Student: The target is a Cro/C1-type HTH DNA-binding domain-containing protein from Clostridia.

Its sequence, possibly a single domain, is: MENKMSETIKLVMVKRDMNGKDIADALGCSTQAVYANFKKNAWNETQLRKIAEKLNCELEIGFKLKDTDERF

The starting nanobody is: EVQLLESGGGEVQPGGSLRLSCAASGFTGDDVFDSWYRQAPGKQREWVSVISDTGTIKYAESVKGRFTISRDNAKNTLYLQMSSLRAEDTAVYYCVRAAFGEDEEYPGDRFYWGQGTLVTVKP

Structure prediction before any mutation:
């Protein structure tokens, strides 16, 4: 099974005792929109940065080359 | 109505073991994350472990290697196997079910808490 970003966000939400309303507040949208994004695993980088700030996290996004293991 | 009932707490010597159980009834949604928290006397409640709807497991660093979370979906029951117990593990332990998804009737009240079970690690 793959670690989808939606699952990762939910895991941190559990640790921080936060719910979908907290995410909605951070994004400036309805909780319904948040749960739709969770179901589709549909997050853009701007949303992820706002979520990371709300959850008091550093967001890490990058590429690792399959042939050399170089990270960007 | 969702209800969570913890059991299995008690007194134990340092180095001992206990198994906590949490029987869930009521809500059985698909995207539930089950977890354990604890609150020691005079301290803030802290997260201990979580198991996701797909079975991904995470532990707090303070319990990693000593505690094991598991879930029996057929019995709708969450477990915490605790071993190598220390005095700092003394706390009231709570099971928590987080239901993620749309619910127009109760927006924002998606965390369900049990009443807690006391674990005391003596001397």
């Amino acid at each position: 099974m793959e670690n989808k970003m939606s699952e990762t966000i939910k895991l941190v939400m559990v640790k921080r005792d936060m719910n979908g309303k907290d995410i909605a507040d951070a994004l400036g949208c309805s909780t319904q929109a948040v749960y739709a994004n969770f179901k589709k695993n549909a997050w853009n980088e701007t949303q992820l940065r706002k979520i990371a700030e709300k959850l008091n996290c550093e967001l890490e996004i990058g590429f690792k080359l399959k042939d050399t293991d170089e990270r960007f | 109505e969702v209800q969570l009932l913890e059991s299995g707490g008690g007194e134990v010597q340092p180095g001992g073991s206990l198994r906590l159980s949490c029987a869930a009834s009521g809500f059985t949604g698909d995207d539930v994350f089950d977890s354990w928290y604890r609150q020691a006397p005079g301290k803030q409640r802290e997260w201990v472990s979580v198991i996701s709807d797909t079975g991904t497991i995470k532990y707090a660093e303070s319990v990693k290697g000593r505690f094991t979370i598991s879930r029996d979906n057929a019995k709708n029951t969450l477990y915490l196997q605790m071993s190598s117990l220390r005095a700092e593990d003394t706390a009231v332990y709570y099971c928590v079910r987080a239901a993620f998804g749309e619910d127009e009737e109760y927006p924002g009240d998606r965390f369900y808490w049990g009443q807690g079970t006391l674990v005391t690690v003596k001397p």

All structures and binding outcomes here are computed predictions, not measurements.

How does the first candidate, P107→Y + D109→E, fare?

Tutor: It is predicted to be tolerated, leaving binding about the same. Neither original residue, both in the binder's CDR3 loop, holds a steady contact. Y107 now rests against target Y35, while E109 reaches target N19 and hydrogen-bonds to the G20 backbone. These contacts bring no clear gain, so the starting design remains the incumbent, our best so far.

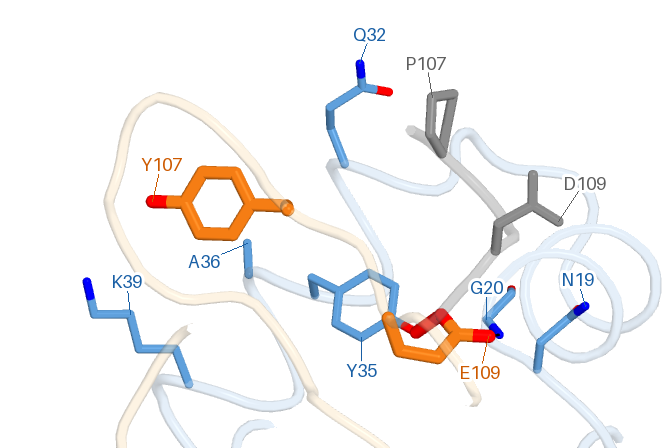
P107→Y + D109→E near target N19, G20 and Y35, with the old binder overlaid on the new pose, old side chains gray, new ones orange and target residues blue. These views use one predicted model apiece and draw its polar contacts as dashes; a bond that most other predictions lack is treated as absent in the text.

Student: What about V50→F + D53→S + F100→M + G108→Y?

Tutor: It is predicted to impair binding severely. In the incumbent, V50 in CDR2 sits against target L11 and V14, and F100 in CDR3 covers target K10, M13, V14 and Y35. Reshaping both may spoil a largely hydrophobic fit, but the candidate has no reliable pose to confirm that.

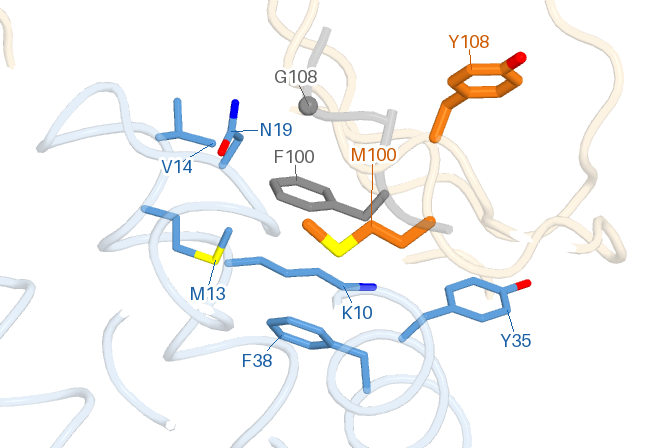
F100→M + G108→Y with target K10, M13, V14, N19 and Y35.

Student: And S35→W + S52→K + G101→L + G108→L?

Tutor: That comes out far behind in the prediction. Binder S52 originally hydrogen-bonds to target E7, while S35, G101 and G108 only graze target V14, Y35 and N19, respectively. Every mutation adds bulk, so crowding is plausible, though the new binding geometry is uncertain.

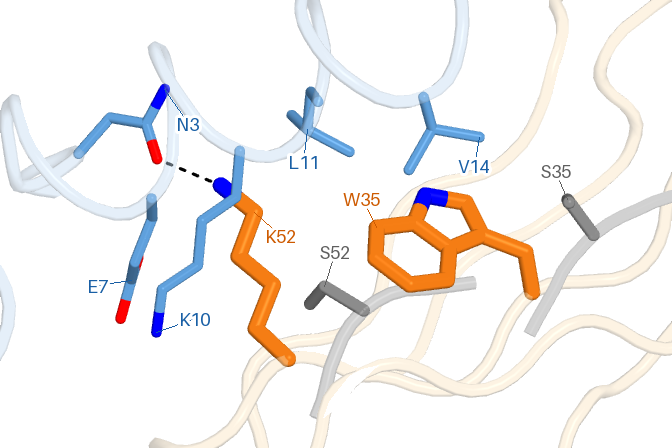
S35→W + S52→K with target E7, L11 and V14.

Student: What happens with F33→M + S52→R + T54→L + F100→P?

Tutor: It is predicted to be damaging. It removes the binder's rings at 33 and 100, which both meet target K10 and V14, along with hydroxyls that suit target E7. Any of these losses could matter, and what replaces the contacts cannot be modelled with confidence.

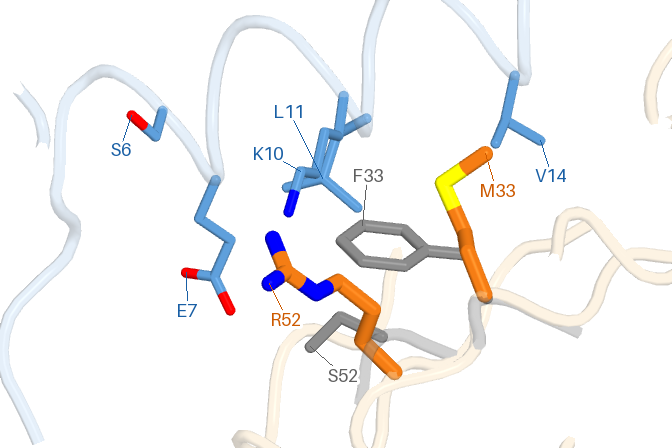
F33→M + S52→R overlaid on the earlier design's pose, beside target E7, K10, L11 and V14.

Student: How about F33→V + T54→N + G101→K + F111→Y?

Tutor: This falls far behind in the prediction, without a trustworthy pose. Binder F33, in CDR1, spans target K10, L11 and V14, and valine may be too short to cover that helical surface. The bond from T54 to target E7 and the packing of F111 against target V14, M18 and N19 are also at stake.

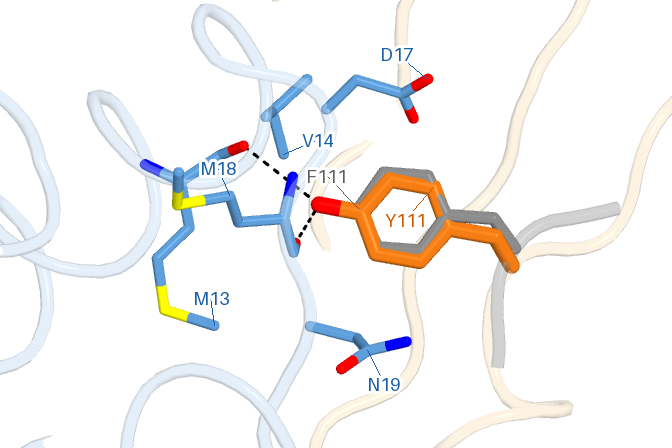
F111→Y with target V14, D17, M18 and N19.

Student: What does S35→R + S52→T + D53→F + G108→D do?

Tutor: It is predicted to be highly damaging. Replacing binder D53 removes a negative charge close to target E7, but any relief seems outweighed. Perhaps arginine at 35 is too large and polar beside target V14, or threonine at 52 disturbs the E7 bond. The placement is too doubtful to tell.

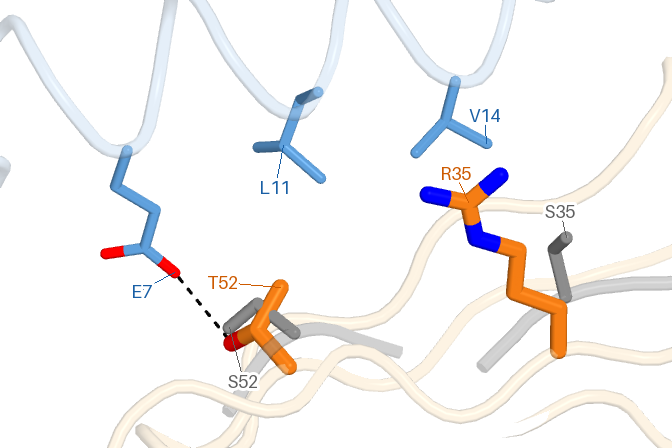
S35→R + S52→T with target E7, L11 and V14.

Student: And F33→Y + T54→S + D109→E + F111→W?

Tutor: It is predicted to improve binding and becomes the incumbent. Y33 keeps the old ring's contacts and adds target E7, while S54 preserves the hydrogen bond to E7. E109 lies against target N19 and Y35, hydrogen-bonding to Y35 and the G20 backbone. W111 stays on target V14 but trades M18 and N19 for D17. The close approach of binder D53 to the like-charged E7 also disappears. With everything changing together, no single mutation earns the credit.

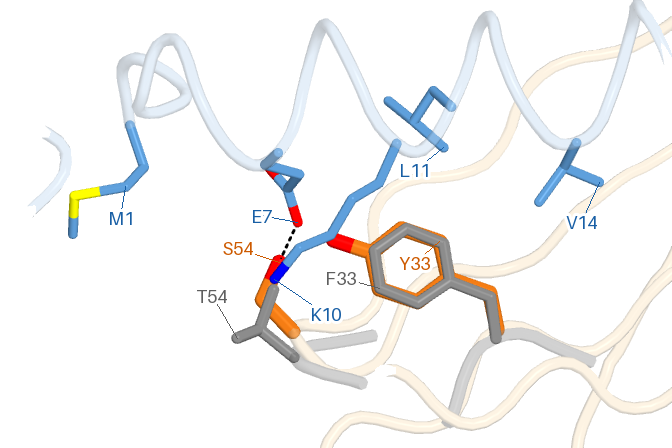
F33→Y + T54→S with target E7, K10, L11 and V14.

Student: From there, what about S52→Y + G101→I?

Tutor: Predicted binding is sharply impaired. Little S52 fits against target E7 and hydrogen-bonds to it, so a tyrosine ring may lack room. Isoleucine also replaces a flexible glycine near target Y35. No dependable pose emerges to separate these effects.

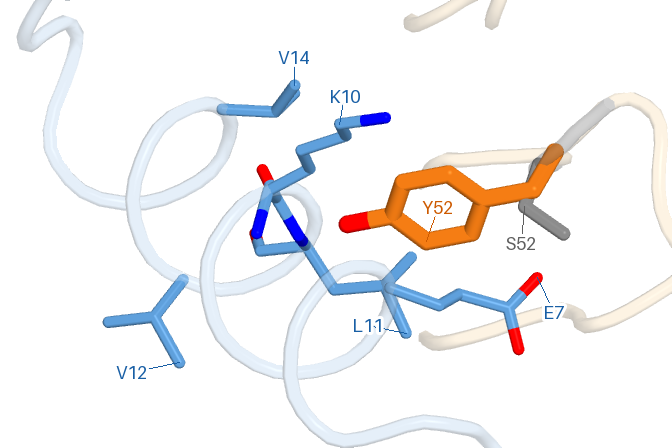
S52→Y overlaid on the earlier design's pose, near target E7, K10 and L11.

Student: How does Y33→F + E102→V compare?

Tutor: It comes out about level in the prediction, so the incumbent stays. F33 touches the same target residues as Y33, suggesting that the ring matters more than the hydroxyl. In CDR3, V102 exchanges a glancing contact with target K39 for packing against Y35.

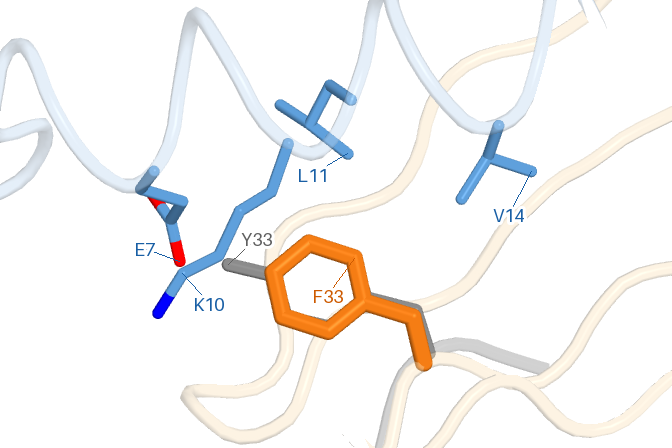
Y33→F with target E7, K10, L11 and V14.

Student: And P107→E + E109→N?

Tutor: It is predicted to be tolerated, with no real gain, and is not kept. E107 only skims target G20, K21 and T31. N109 gives up target Y35 but retains N19 and the G20 backbone bond, so a negative charge at binder 109 appears dispensable here.

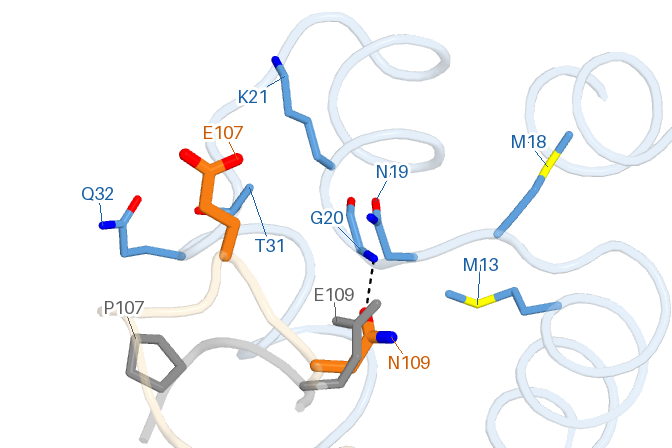
P107→E + E109→N with target N19, G20, K21 and T31.

Student: What about S52→K + S54→K?

Tutor: That comes out far behind in the prediction. Lysines might seem natural partners for target E7, yet both serines' hydrogen bonds vanish. K52 hardly touches E7, K54 finds no stable partner, and binder Y33 loses E7 too. This site apparently rewards short, well-placed donors over long chains of opposite charge.

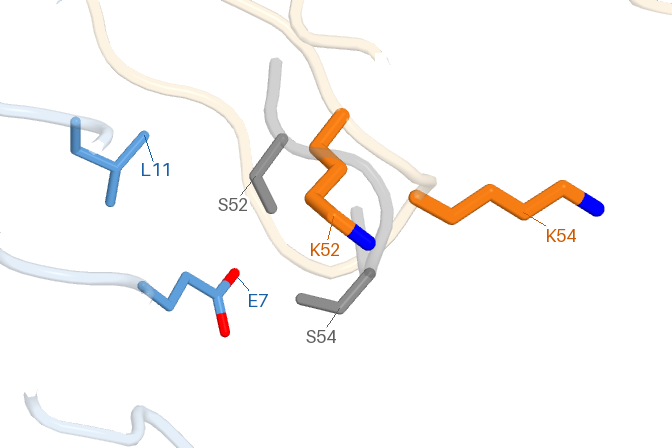
S52→K + S54→K with target E7 and L11.

Student: What does G101→F + P107→Y give?

Tutor: It is predicted to be advantageous and is the new incumbent. Where proline makes no lasting contact, Y107 lies along target T31, Q32 and Y35. F101, like the glycine, merely brushes Y35. Nearby, binder F100 gains packing against Y35, and binder E102 against target F38 and K39, so the loop may be better seated. Since Y107 also appears in the neutral first candidate, any benefit from it probably depends on its surroundings.

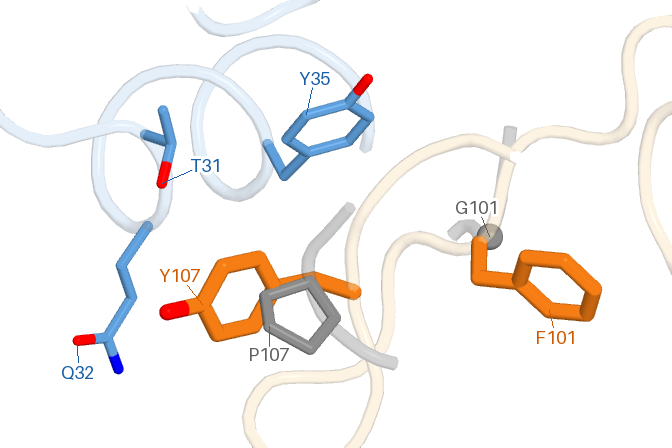
G101→F + P107→Y with target T31, Q32 and Y35.

Student: How about G108→R + E109→F?

Tutor: It is predicted to impair binding greatly. R108 meets target Y35, and F109 contacts target N19, Y35 and F38, but the hydrogen bonds from E109 to G20 and Y35 are gone. Binder E102 also loses its salt bridge to target K10 and its contact with F38, and binder W111 loses a hydrogen bond to N19. The added packing seems a poor substitute for this polar network.

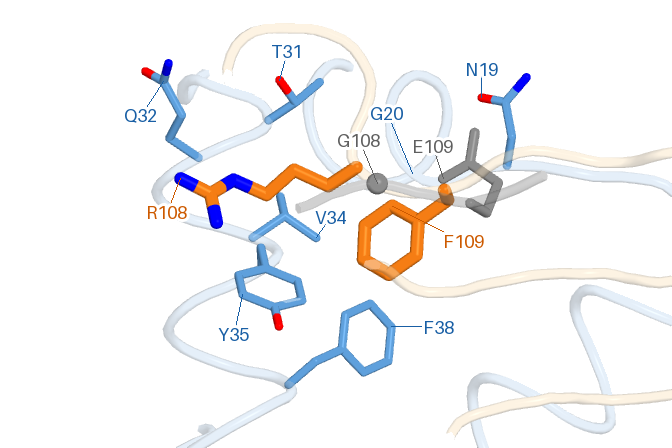
G108→R + E109→F with target N19, G20, Y35 and F38.

Student: And S52→A + G108→A?

Tutor: It comes out behind in the prediction. Alanine at 52 lacks the hydroxyl to bond with target E7, which suggests that smallness alone is insufficient. A108 still only grazes target Y35 but may shift CDR3, since binder F100, E102 and Y107 lose target Y35, F38 and T31, respectively.

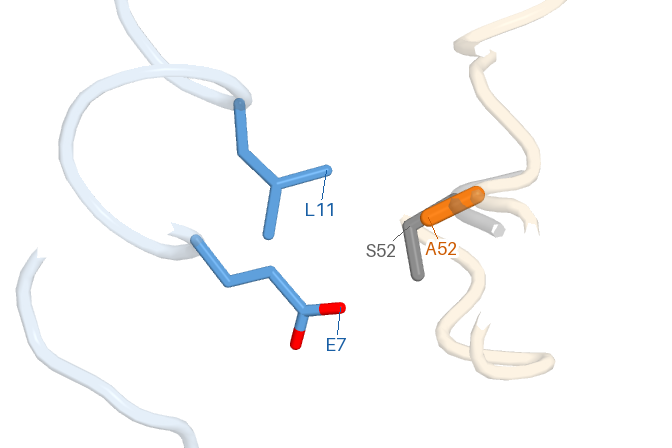
S52→A with target E7 and L11.

Student: What happens with Y33→N + S35→L + T56→Y + F100→D?

Tutor: It is predicted to be severely damaging, and its position on the target is unresolved. The binder gives up the Y33 ring on the target's E7 to V14 stretch, the F100 ring against target K10 and Y35, and the threonine at 56 that bonds to E7. Small polar residues probably cannot replace those aromatic surfaces.

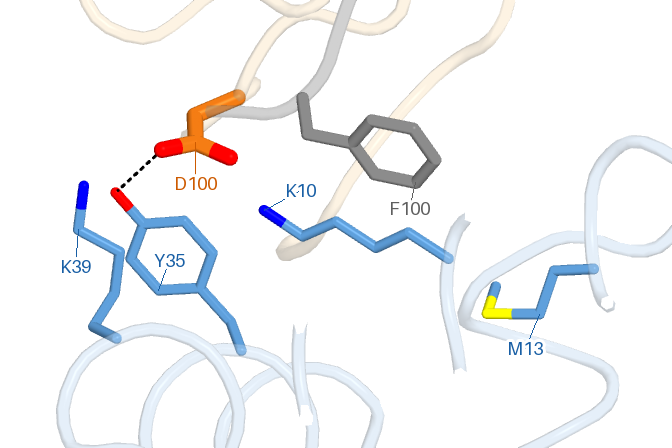
F100→D with target K10, M13, Y35 and K39.

Student: What about Y33→F + E102→G?

Tutor: This is predicted to impair binding. F33 again preserves the ring's contacts, so suspicion falls on G102, which loses the salt bridge to target K10 and the packing against F38 and K39. Binder F100, Y107 and W111 shed contacts too. The earlier tolerance of valine at 102 may reflect that incumbent, in which E102 scarcely engages the target.

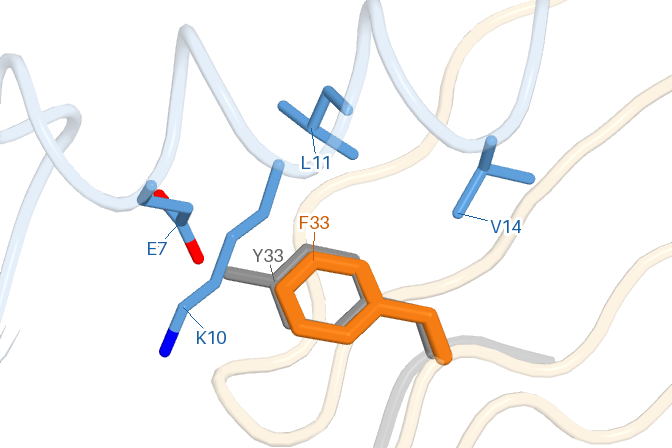
Y33→F beside target E7, K10, L11 and V14.

Student: And Y33→D + G108→I?

Tutor: It lands far behind in the prediction, with no convincing pose. Aspartate would remove the ring from target L11 and V14 and put a negative charge near target E7. Isoleucine at 108 might also strain a loop that needs glycine's flexibility.

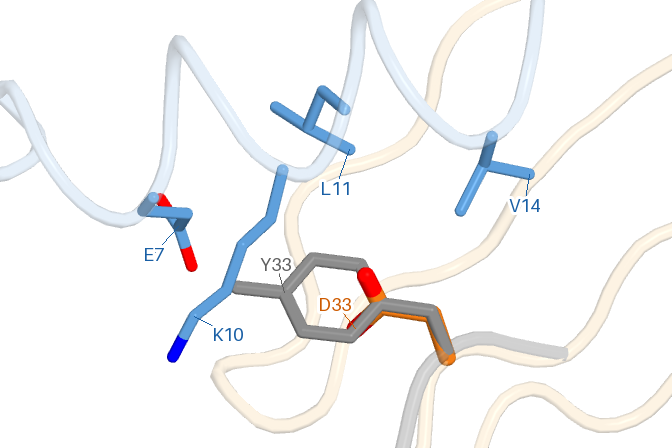
Y33→D overlaid on the earlier design's pose, with target E7, K10, L11 and V14.

Student: How does A98→V + E109→D fare?

Tutor: It comes out far ahead in the prediction and becomes the incumbent. In CDR3, A98 hardly reaches target V14, whereas valine packs against it, plausibly filling a hydrophobic gap. D109 keeps target N19 and the hydrogen bonds to G20 and Y35, adding packing and a backbone hydrogen bond with Y35, though binder W111 loses its bond to N19. Aspartate is also the starting residue at 109, where it has no steady contact, so its value likely depends on the rest of the loop. The two mutations' shares cannot be separated.

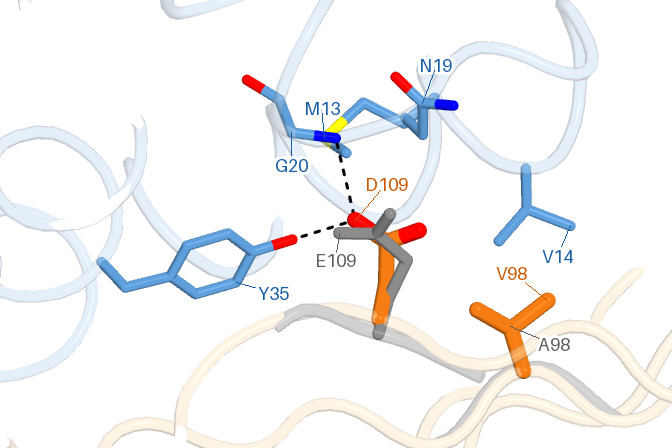
A98→V + E109→D with target V14, N19, G20 and Y35.

Student: Which design is best overall?

Tutor: This one, which has a confidently modelled interface and is predicted to bind far better than the start. It carries F33→Y + T54→S + A98→V + G101→F + P107→Y + F111→W.

Its sequence is: EVQLLESGGGEVQPGGSLRLSCAASGFTGDDVYDSWYRQAPGKQREWVSVISDSGTIKYAESVKGRFTISRDNAKNTLYLQMSSLRAEDTAVYYCVRVAFFEDEEYYGDRWYWGQGTLVTVKP

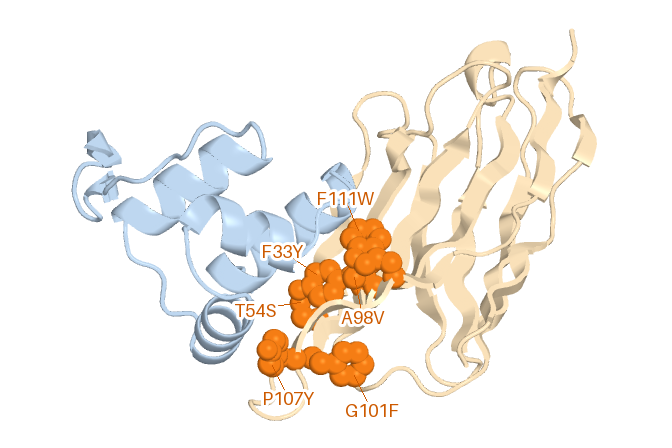
The final complex, with the target pale blue, the binder pale orange and side chains that differ from the start as orange spheres.

Student: So what does this target want from a binder?

Tutor: The predictions favor hydrophobic cover around target L11 and V14, supplied by aromatic rings at binder 33 and 111 and valines at 50 and 98. The framework helps: binder Y37 bonds to the V14 backbone, W47 meets target K15, and R45 pairs with target D17.

Beside that patch, target E7 is best served by short hydroxyl side chains at binder 52, 54 and 56, and target K10 by acids at binder 31 and 102 and a ring at 100. Around target Y35, the favored arrangement has tyrosine at binder 107, glycine at 108 and a polar residue at 109, aspartate in the best design, that bonds to the target's G20 backbone.

Because the mutations come in groups, the warnings are inferences. The predictions argue against long or bulky residues at 52, even positively charged ones, against losing the rings at 33 and 100, against enlarging 108, and against trading the hydrogen bonds at 109 for hydrophobic bulk.